# Designing a minibinder against mycothiol-dependent maleylpyruvate isomerase

A histidine sat in the middle of the helical binding site on mycothiol-dependent maleylpyruvate isomerase from Micrococcales, surrounded by charged and nonpolar side chains.

Target sequence: MVARHDLVTDPDLRLALLLARRGTSHFGRKLNELRDVDLDGPSRISGWSRRHVVAHAAYQARALVRLAEAAGVESRMYPPPAAQDELIAFGATLAPQALRNLFAHSAVHLDVQWRDTTPETWRNTLVLPDGGELPLADTVWFRAHEVWIHAVDLDNGARFEELPGQIAEYCPPGGRRILACTDNGPAPMARP

Starting binder, 84 residues: MDYFYQDFFNYLNNSPEFKEGVEKALDEIRKEKGLSPRIVALIAEFTEAADRLIEFMESGNDDRRKFYSLVEEVEDLFYRLLAA

The predicted pose of the binder on its target:
Amino acid sequence: MVARHDLVTDPDLRLALLLARRGTSHFGRKLNELRDVDLDGPSRISGWSRRHVVAHAAYQARALVRLAEAAGVESRMYPPPAAQDELIAFGATLAPQALRNLFAHSAVHLDVQWRDTTPETWRNTLVLPDGGELPLADTVWFRAHEVWIHAVDLDNGARFEELPGQIAEYCPPGGRRILACTDNGPAPMARP
Amino acid sequence: MDYFYQDFFNYLNNSPEFKEGVEKALDEIRKEKGLSPRIVALIAEFTEAADRLIEFMESGNDDRRKFYSLVEEVEDLFYRLLAA
Repeated sequence: MVARHDLVTDPDLRLALLLARRGTSHFGRKLNELRDVDLDGPSRISGWSRRHVVAHAAYQARALVRLAEAAGVESRMYPPPAAQDELIAFGATLAPQALRNLFAHSAVHLDVQWRDTTPETWRNTLVLPDGGELPLADTVWFRAHEVWIHAVDLDNGARFEELPGQIAEYCPPGGRRILACTDNGPAPMARP
Repeated sequence: MDYFYQDFFNYLNNSPEFKEGVEKALDEIRKEKGLSPRIVALIAEFTEAADRLIEFMESGNDDRRKFYSLVEEVEDLFYRLLAA
């Protein structure tokens, strides 16, 4: 999963990184199997087409890169997230290949950001606007959960039974906070 | 699907082909969208971002984080231009 230069030694974080990479590949395979015309069809998320799910996964990756970057600077201040609802709505209007590229490029960007994150930075926490803390490592668990669940949301044959046990059983402590950090607008739409 | 508008992203590992693709995409955008002040401004922003990415690709710099940050900027501006 992670590149040869990933020096993470914490077994919990190493597992999270592995699961996030495998989940991203799993999502990517389900996306790649869809025809362009199928992208207009409904997802398992009420009110969202498959386009919305792909755009969401992509813009979430961009937001998570920003969080990882913030954890690497001296202040470690949480950056304001871009308005995710507006980005998702825009991304859902893209031509099919543009949308596929958006996901592919953003997913690789996040993976590269994590691979290049130093052991020192992985121990850092972000300072939230309310003064609370968000451990950088929690964002990896959040992404892992998201990509595995969103592969099911694509409604292209992925099933909840395929979730790794660690994803199905684990609920990272920062899950709700991470959603707030990645969404400067309304919360993500409810899942069925 | 309109591969012409975005096929230059297939060449992120080949700056001459990427550059050629950007130029062809801009030629088609000018024909399709015209030259209103908004379109001209978006073209300028996109062209500057693409030039920065091309210069980075040609520099031999292997900073992958910087590379994908530049890709993100080019994508954002290009897709806003297409949607304009």

That histidine, His105, met two residues from a binder loop and two from helix 3, the binder's main contact surface. All structures and binding outcomes here were computer predictions, and none was measured. Each variant was compared with the parent sequence, meaning the best design up to that point. Replacements always refer to the binder.

## 1. Q6R+Y79F

Loop residue Gln6 grazed target Ala95 and Ala98, while Tyr79 on helix 3 rested against target Phe90, Leu94 and Ala98. The replacements were predicted to disfavor binding. Arg6 found no stable partner, and Phe79 kept the tyrosine's contacts and added target Leu102. The missing hydroxyl may have mattered, but neither replacement was tested alone.

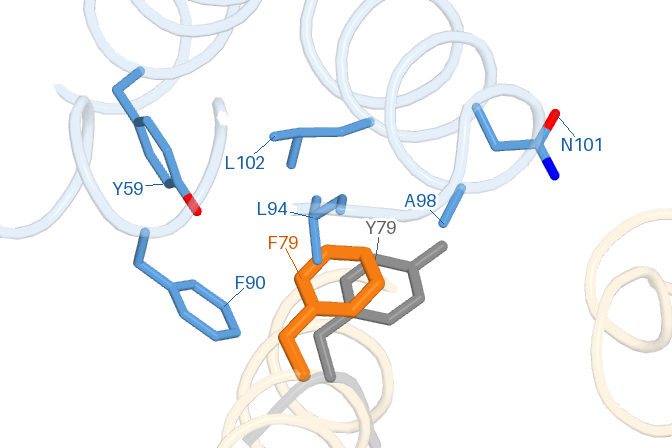
Y79F is shown with the old side chain gray, the new one orange and target residues, including Phe90, Leu94, Ala98 and Leu102, blue. Only one of the repeated predictions is pictured each time, with dashes for its possible hydrogen bonds; some don't hold up in repeat predictions, and the text doesn't count them.

## 2. Y3D+F9L

In the loop, Tyr3 had no lasting contact and Phe9 touched target His105. With these replacements, the complex was expected to form less readily. Neither new residue held the target, the binder shifted, and its Leu12 and Val71 left His105. The phenyl ring may have supported that cluster.

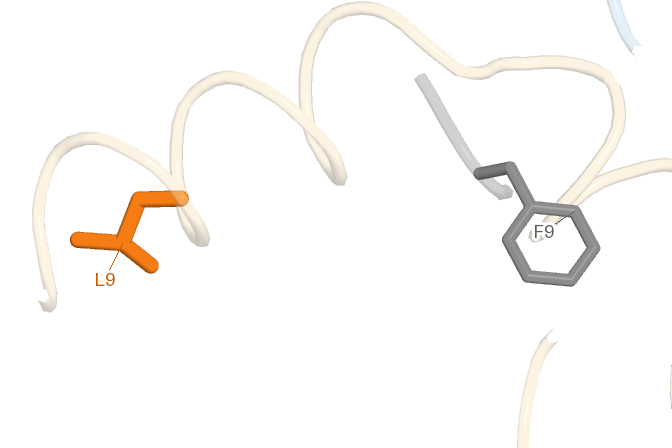
F9L is shown with the old binder superimposed on the new pose.

## 3. Y3H+Y68F

Tyr3 lacked a regular partner, whereas Tyr68 on helix 3 lay against target Val108 and His109. Against the parent sequence, the prediction was worse. His3 stayed free and Phe68 added target Val112, but the binder moved and its Leu12 and Val71 lost target His105, perhaps outweighing the extra packing.

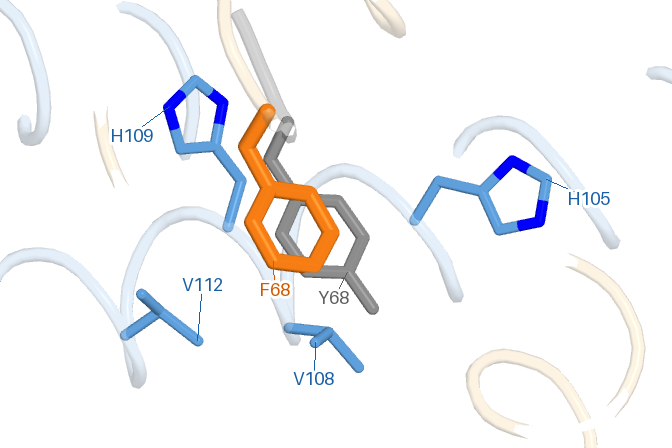
Y68F is shown beside target His105, Val108, His109 and Val112.

## 4. R64D+E72Y

On helix 3, Arg64 touched target Val112 and paired with Asp116, close to the target's positively charged Arg115. Binder Glu72 formed a salt bridge with target Arg62. The variant was predicted to engage about as tightly as the parent sequence, which was retained. Asp64 bridged to target Arg115, and Tyr72 touched Arg62 without pairing charges, so a gain and a loss may have cancelled.

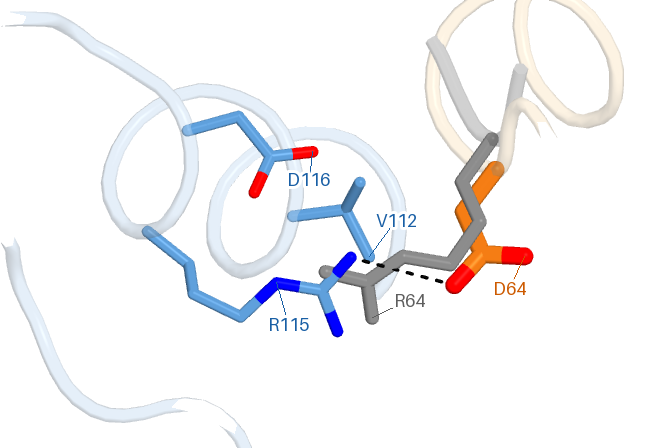
R64D is shown beside target Val112, Arg115 and Asp116.

## 5. Y79F+A83K

Tyr79 occupied the nonpolar patch around target Phe90, which Ala83 also touched from the end of helix 3. This pair hurt predicted binding. The binder shifted, Phe79 met target Ala82, Glu86, Leu87 and Phe90, and Lys83 only brushed Phe90. A long, charged side chain may have suited that patch poorly.

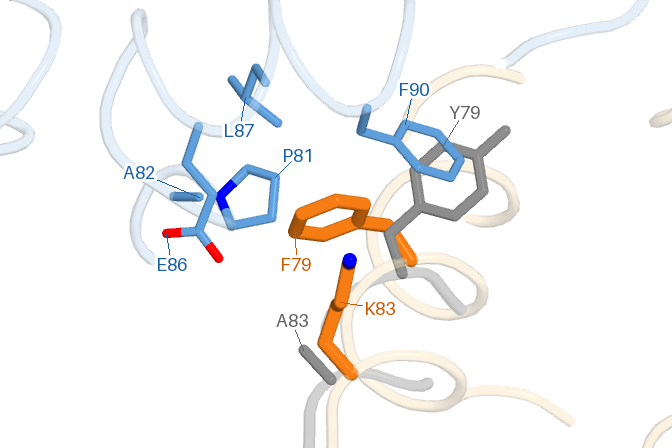
Y79F+A83K is shown near target Ala82, Glu86, Leu87 and Phe90, with the old binder superimposed on the new pose.

## 6. Y68F+S69H

Tyr68 contacted target Val108 and His109, while its neighbor Ser69 scarcely reached His109. The replacements disfavored modelled binding. Phe68 added target Val112, and His69 touched target His109 and hydrogen-bonded to target Glu69. However, the binder shifted and shed the same His105 contacts as in variant 3, suggesting that the tyrosine hydroxyl helped position it.

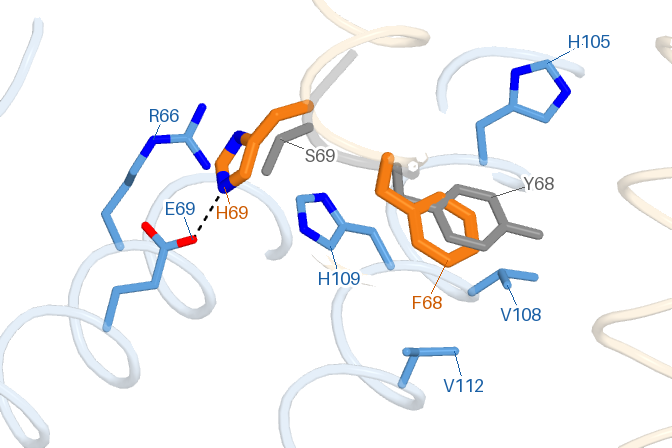
Y68F+S69H is shown with target Glu69, Val108, His109 and Val112.

## 7. R65F+Y79L

Arg65 on helix 3 lay across target Val112, Gln113 and Asp116, and Tyr79 covered the target's Phe90 patch. The complex was predicted to form far less readily. The binder could not be placed reliably, leaving the new contacts unknown. Both ends of the interface may have been weakened at once.

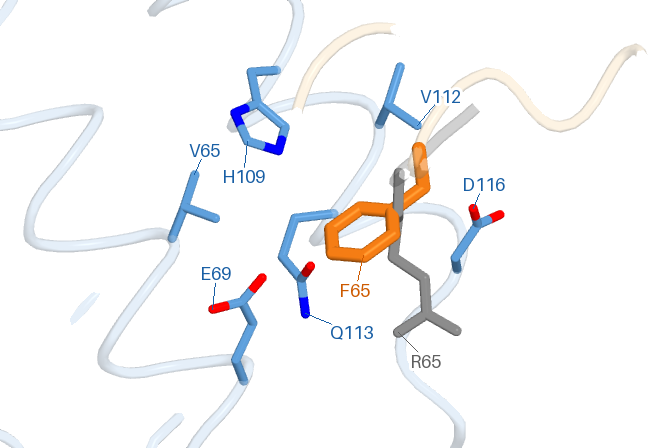
R65F is shown with target Val112, Gln113 and Asp116.

## 8. S69F+E72D

Ser69 grazed target His109, and Glu72 paired with target Arg62. The computed result was worse than for the parent sequence. Phe69 settled against His109, while Asp72 kept the salt bridge and hydrogen-bonded to His109. These contacts did not explain the decline.

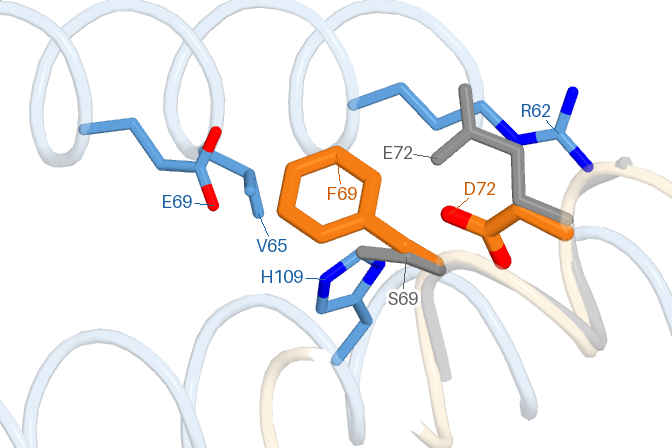
S69F+E72D is shown with target Arg62, Val65, Glu69 and His109.

## 9. R64E+S69R

Arg64 paired with target Asp116 but sat near target Arg115, and Ser69 made little contact. This variant was predicted to engage more tightly and became the parent sequence. Glu64 stayed against target Val112, while Arg69 formed a salt bridge with target Glu69 despite lying against target Arg66. Relief of repulsion at position 64, the new bridge, or both could have helped.

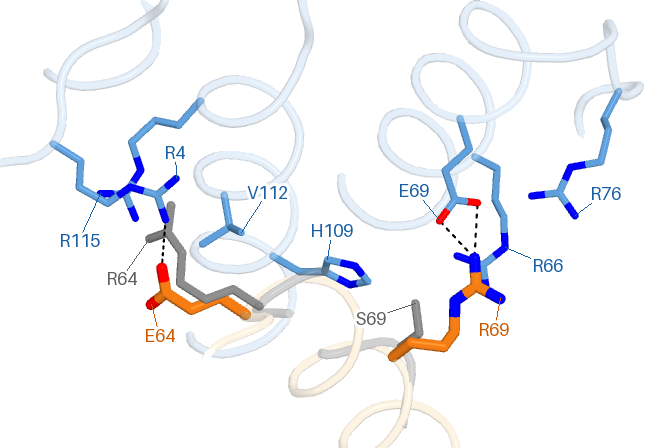
R64E+S69R is shown with target Arg66, Glu69, Val112 and Arg115.

## 10. E72Y+Y79A

In the new parent sequence, Glu72 touched target Arg62 and paired with target Arg66. Tyr79 filled its patch and hydrogen-bonded to the backbone of target Ala98. The replacements greatly hurt predicted binding. The binder shifted, Tyr72 made a backbone hydrogen bond with Arg62, and Ala79 retained only target Phe90. Since variant 4 had tolerated E72Y, losing the ring at 79 was the likelier cause.

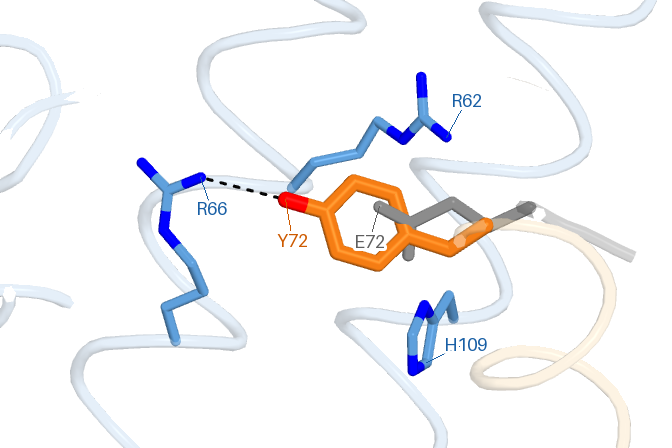
E72Y is shown beside target Arg62, Arg66 and His109.

## 11. F9V+E64I

Phe9 now only skimmed target Asn101 and His105, and Glu64 touched target Val112. The pair strongly disfavored computed binding. Val9 had no stable contact, while Ile64 kept Val112. Losing the loop's ring or the acid near target Arg115 may have contributed, but the contacts hardly explained so large a drop.

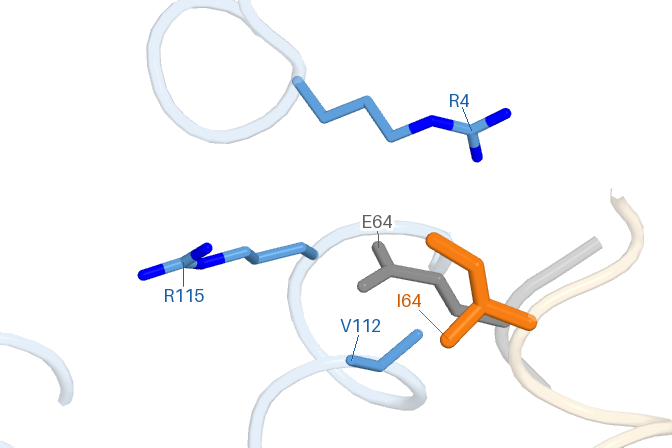
E64I is shown beside target Arg4, Val112 and Arg115.

## 12. F9L+E75I

Phe9 made only light contact, whereas Glu75 on helix 3 bridged to target Arg62 and hydrogen-bonded to target His105. The complex was expected to form less readily. Leu9 reached target Asn101, and Ile75 still touched His105 but could make neither polar interaction, a plausible source of the loss.

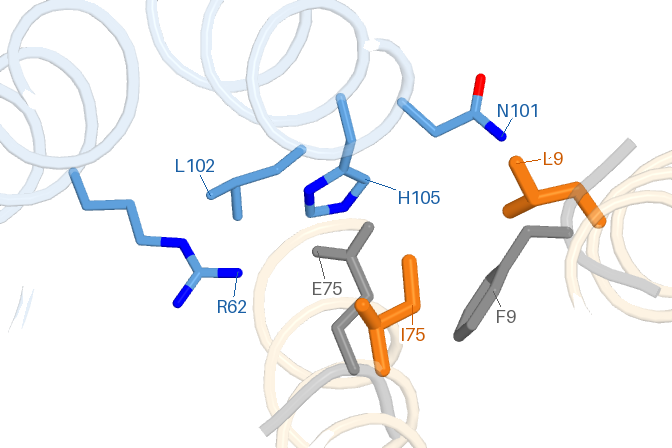
F9L+E75I is shown with target Arg62, Asn101, Leu102 and His105.

## 13. L12Q+E72H

Loop residue Leu12 leaned on target His105, and Glu72 engaged target Arg62 and Arg66. The prediction roughly matched that for the parent sequence, which stayed in place. Gln12 lost contact, while His72 touched target Arg62, His105 and His109, hydrogen-bonding to the last. These gains may have offset the lost packing and salt bridge.

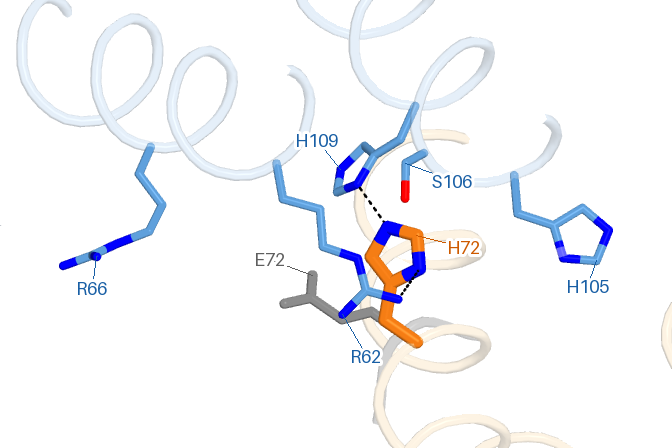
E72H is shown with target Arg62, Arg66, His105 and His109.

## 14. E64Y+R69N

Glu64 rested on target Val112, and Arg69 paired with target Glu69. The variant was modelled as engaging less tightly than the parent sequence. Tyr64 touched target Met1 and Val112, and Asn69 hydrogen-bonded to target Arg66 and His109. Neutral contacts seemed a poor substitute for complementary charges.

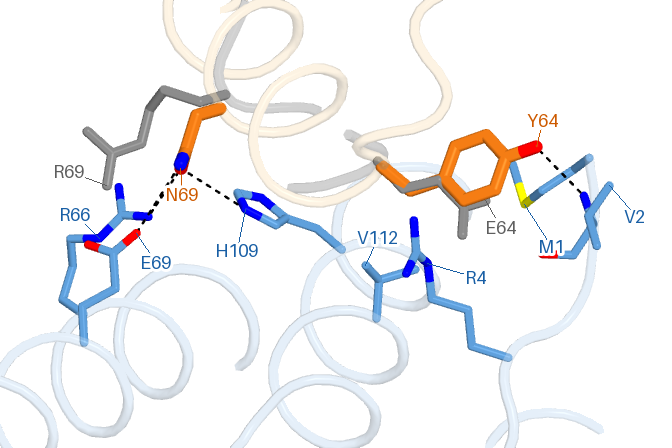
E64Y+R69N is shown with target Met1, Arg66, Glu69, His109 and Val112.

## 15. E64R+E72F

Glu64 contacted target Val112, while Glu72 touched target Arg62 and bridged to Arg66. The replacements severely hurt predicted binding. Arg64 paired with target Asp116 beside Arg115, and binder Arg65 lost its own bridge to Asp116. Phe72 lay against target Arg62 and His109. Renewed repulsion and competition for Asp116 may have contributed, though E72F could not be excluded.

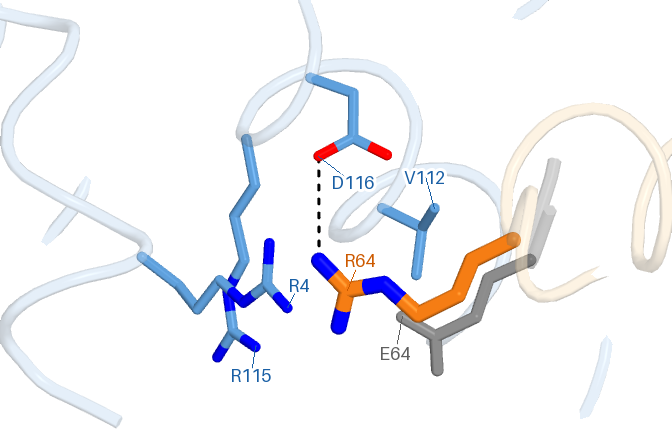
E64R is shown beside target Val112, Arg115 and Asp116.

## 16. D2S+E72S

Loop residue Asp2 brushed target Ala95, and Glu72 met target Arg62 and Arg66. The complex was predicted to form less readily. Ser2 had no lasting contact and Ser72 hardly reached Arg62, so reduced packing there may have been costly.

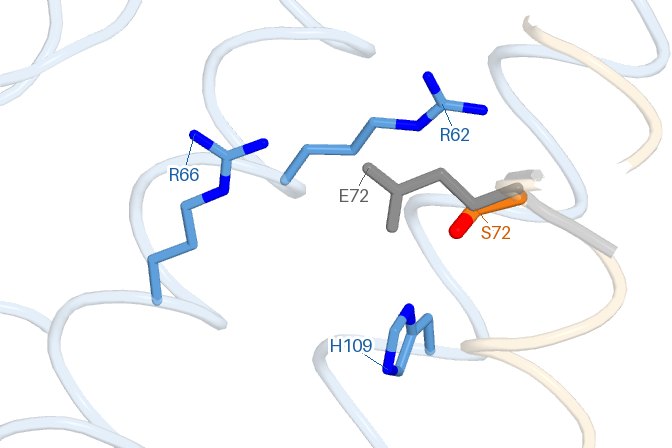
E72S is shown beside target Arg62, Arg66 and His109.

## 17. E72A+L82V

Glu72 contacted the same two target arginines, while Leu82, late in helix 3, had no stable target partner. The prediction was better than for the parent sequence, and both replacements were kept. The binder shifted, Ala72 still touched target Arg62, and Val82 remained off the interface. Binder Arg69 moved away from target Arg66, possibly easing repulsion, although that separation also occurred in variants that did not improve.

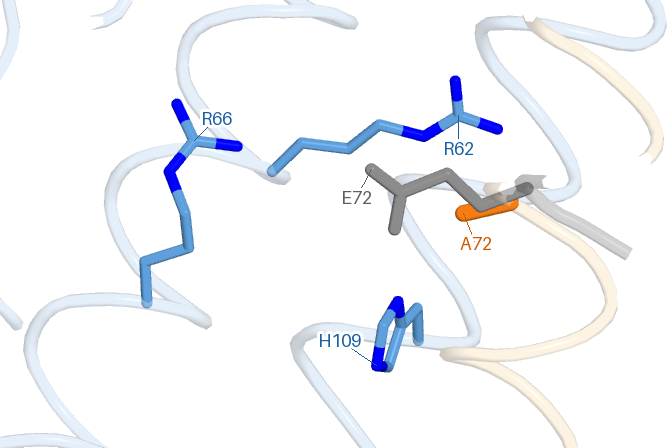
E72A is shown beside target Arg62, Arg66 and His109.

## The final design and what the target favored

Variant 17 was the best overall. It carried R64E+S69R+E72A+L82V and was predicted to bind far better than the starting design, with a confidently modelled interface.

Final sequence: MDYFYQDFFNYLNNSPEFKEGVEKALDEIRKEKGLSPRIVALIAEFTEAADRLIEFMESGNDDERKFYRLVAEVEDLFYRLVAA

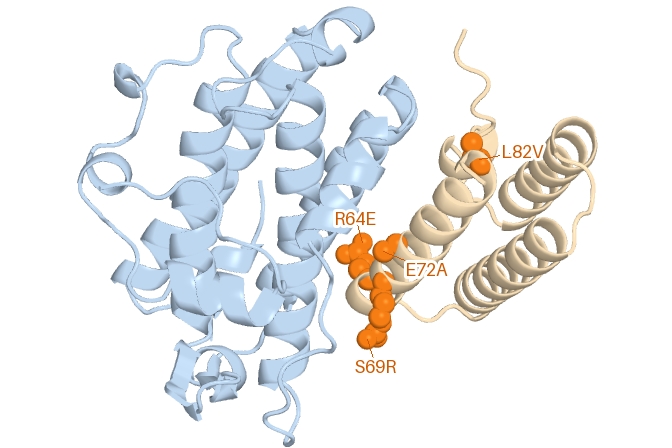
The final complex is shown with the target pale blue, the binder pale orange and side chains that differ from the start as orange spheres.

The predictions favored an interface carried by helix 3, with charges matched to the target's. Binder Glu64 paired with target Arg115, Arg69 with target Glu69, and Glu75 with target Arg62 while also hydrogen-bonding to His105. Packing came from binder Arg65 across target Val112, Gln113 and Asp116, Tyr68 against target Val108 and His109, and Tyr79 against target Phe90. Position 72 did not need an acid, as alanine resting on target Arg62 sufficed.

Because replacements came in pairs, individual preferences remained inferences. The predictions disfavored variants that replaced Phe9, Tyr68 or Tyr79, put a hydrophobic residue at 65 or 75, or gave up the acid at 64 and the base at 69 once they were in place.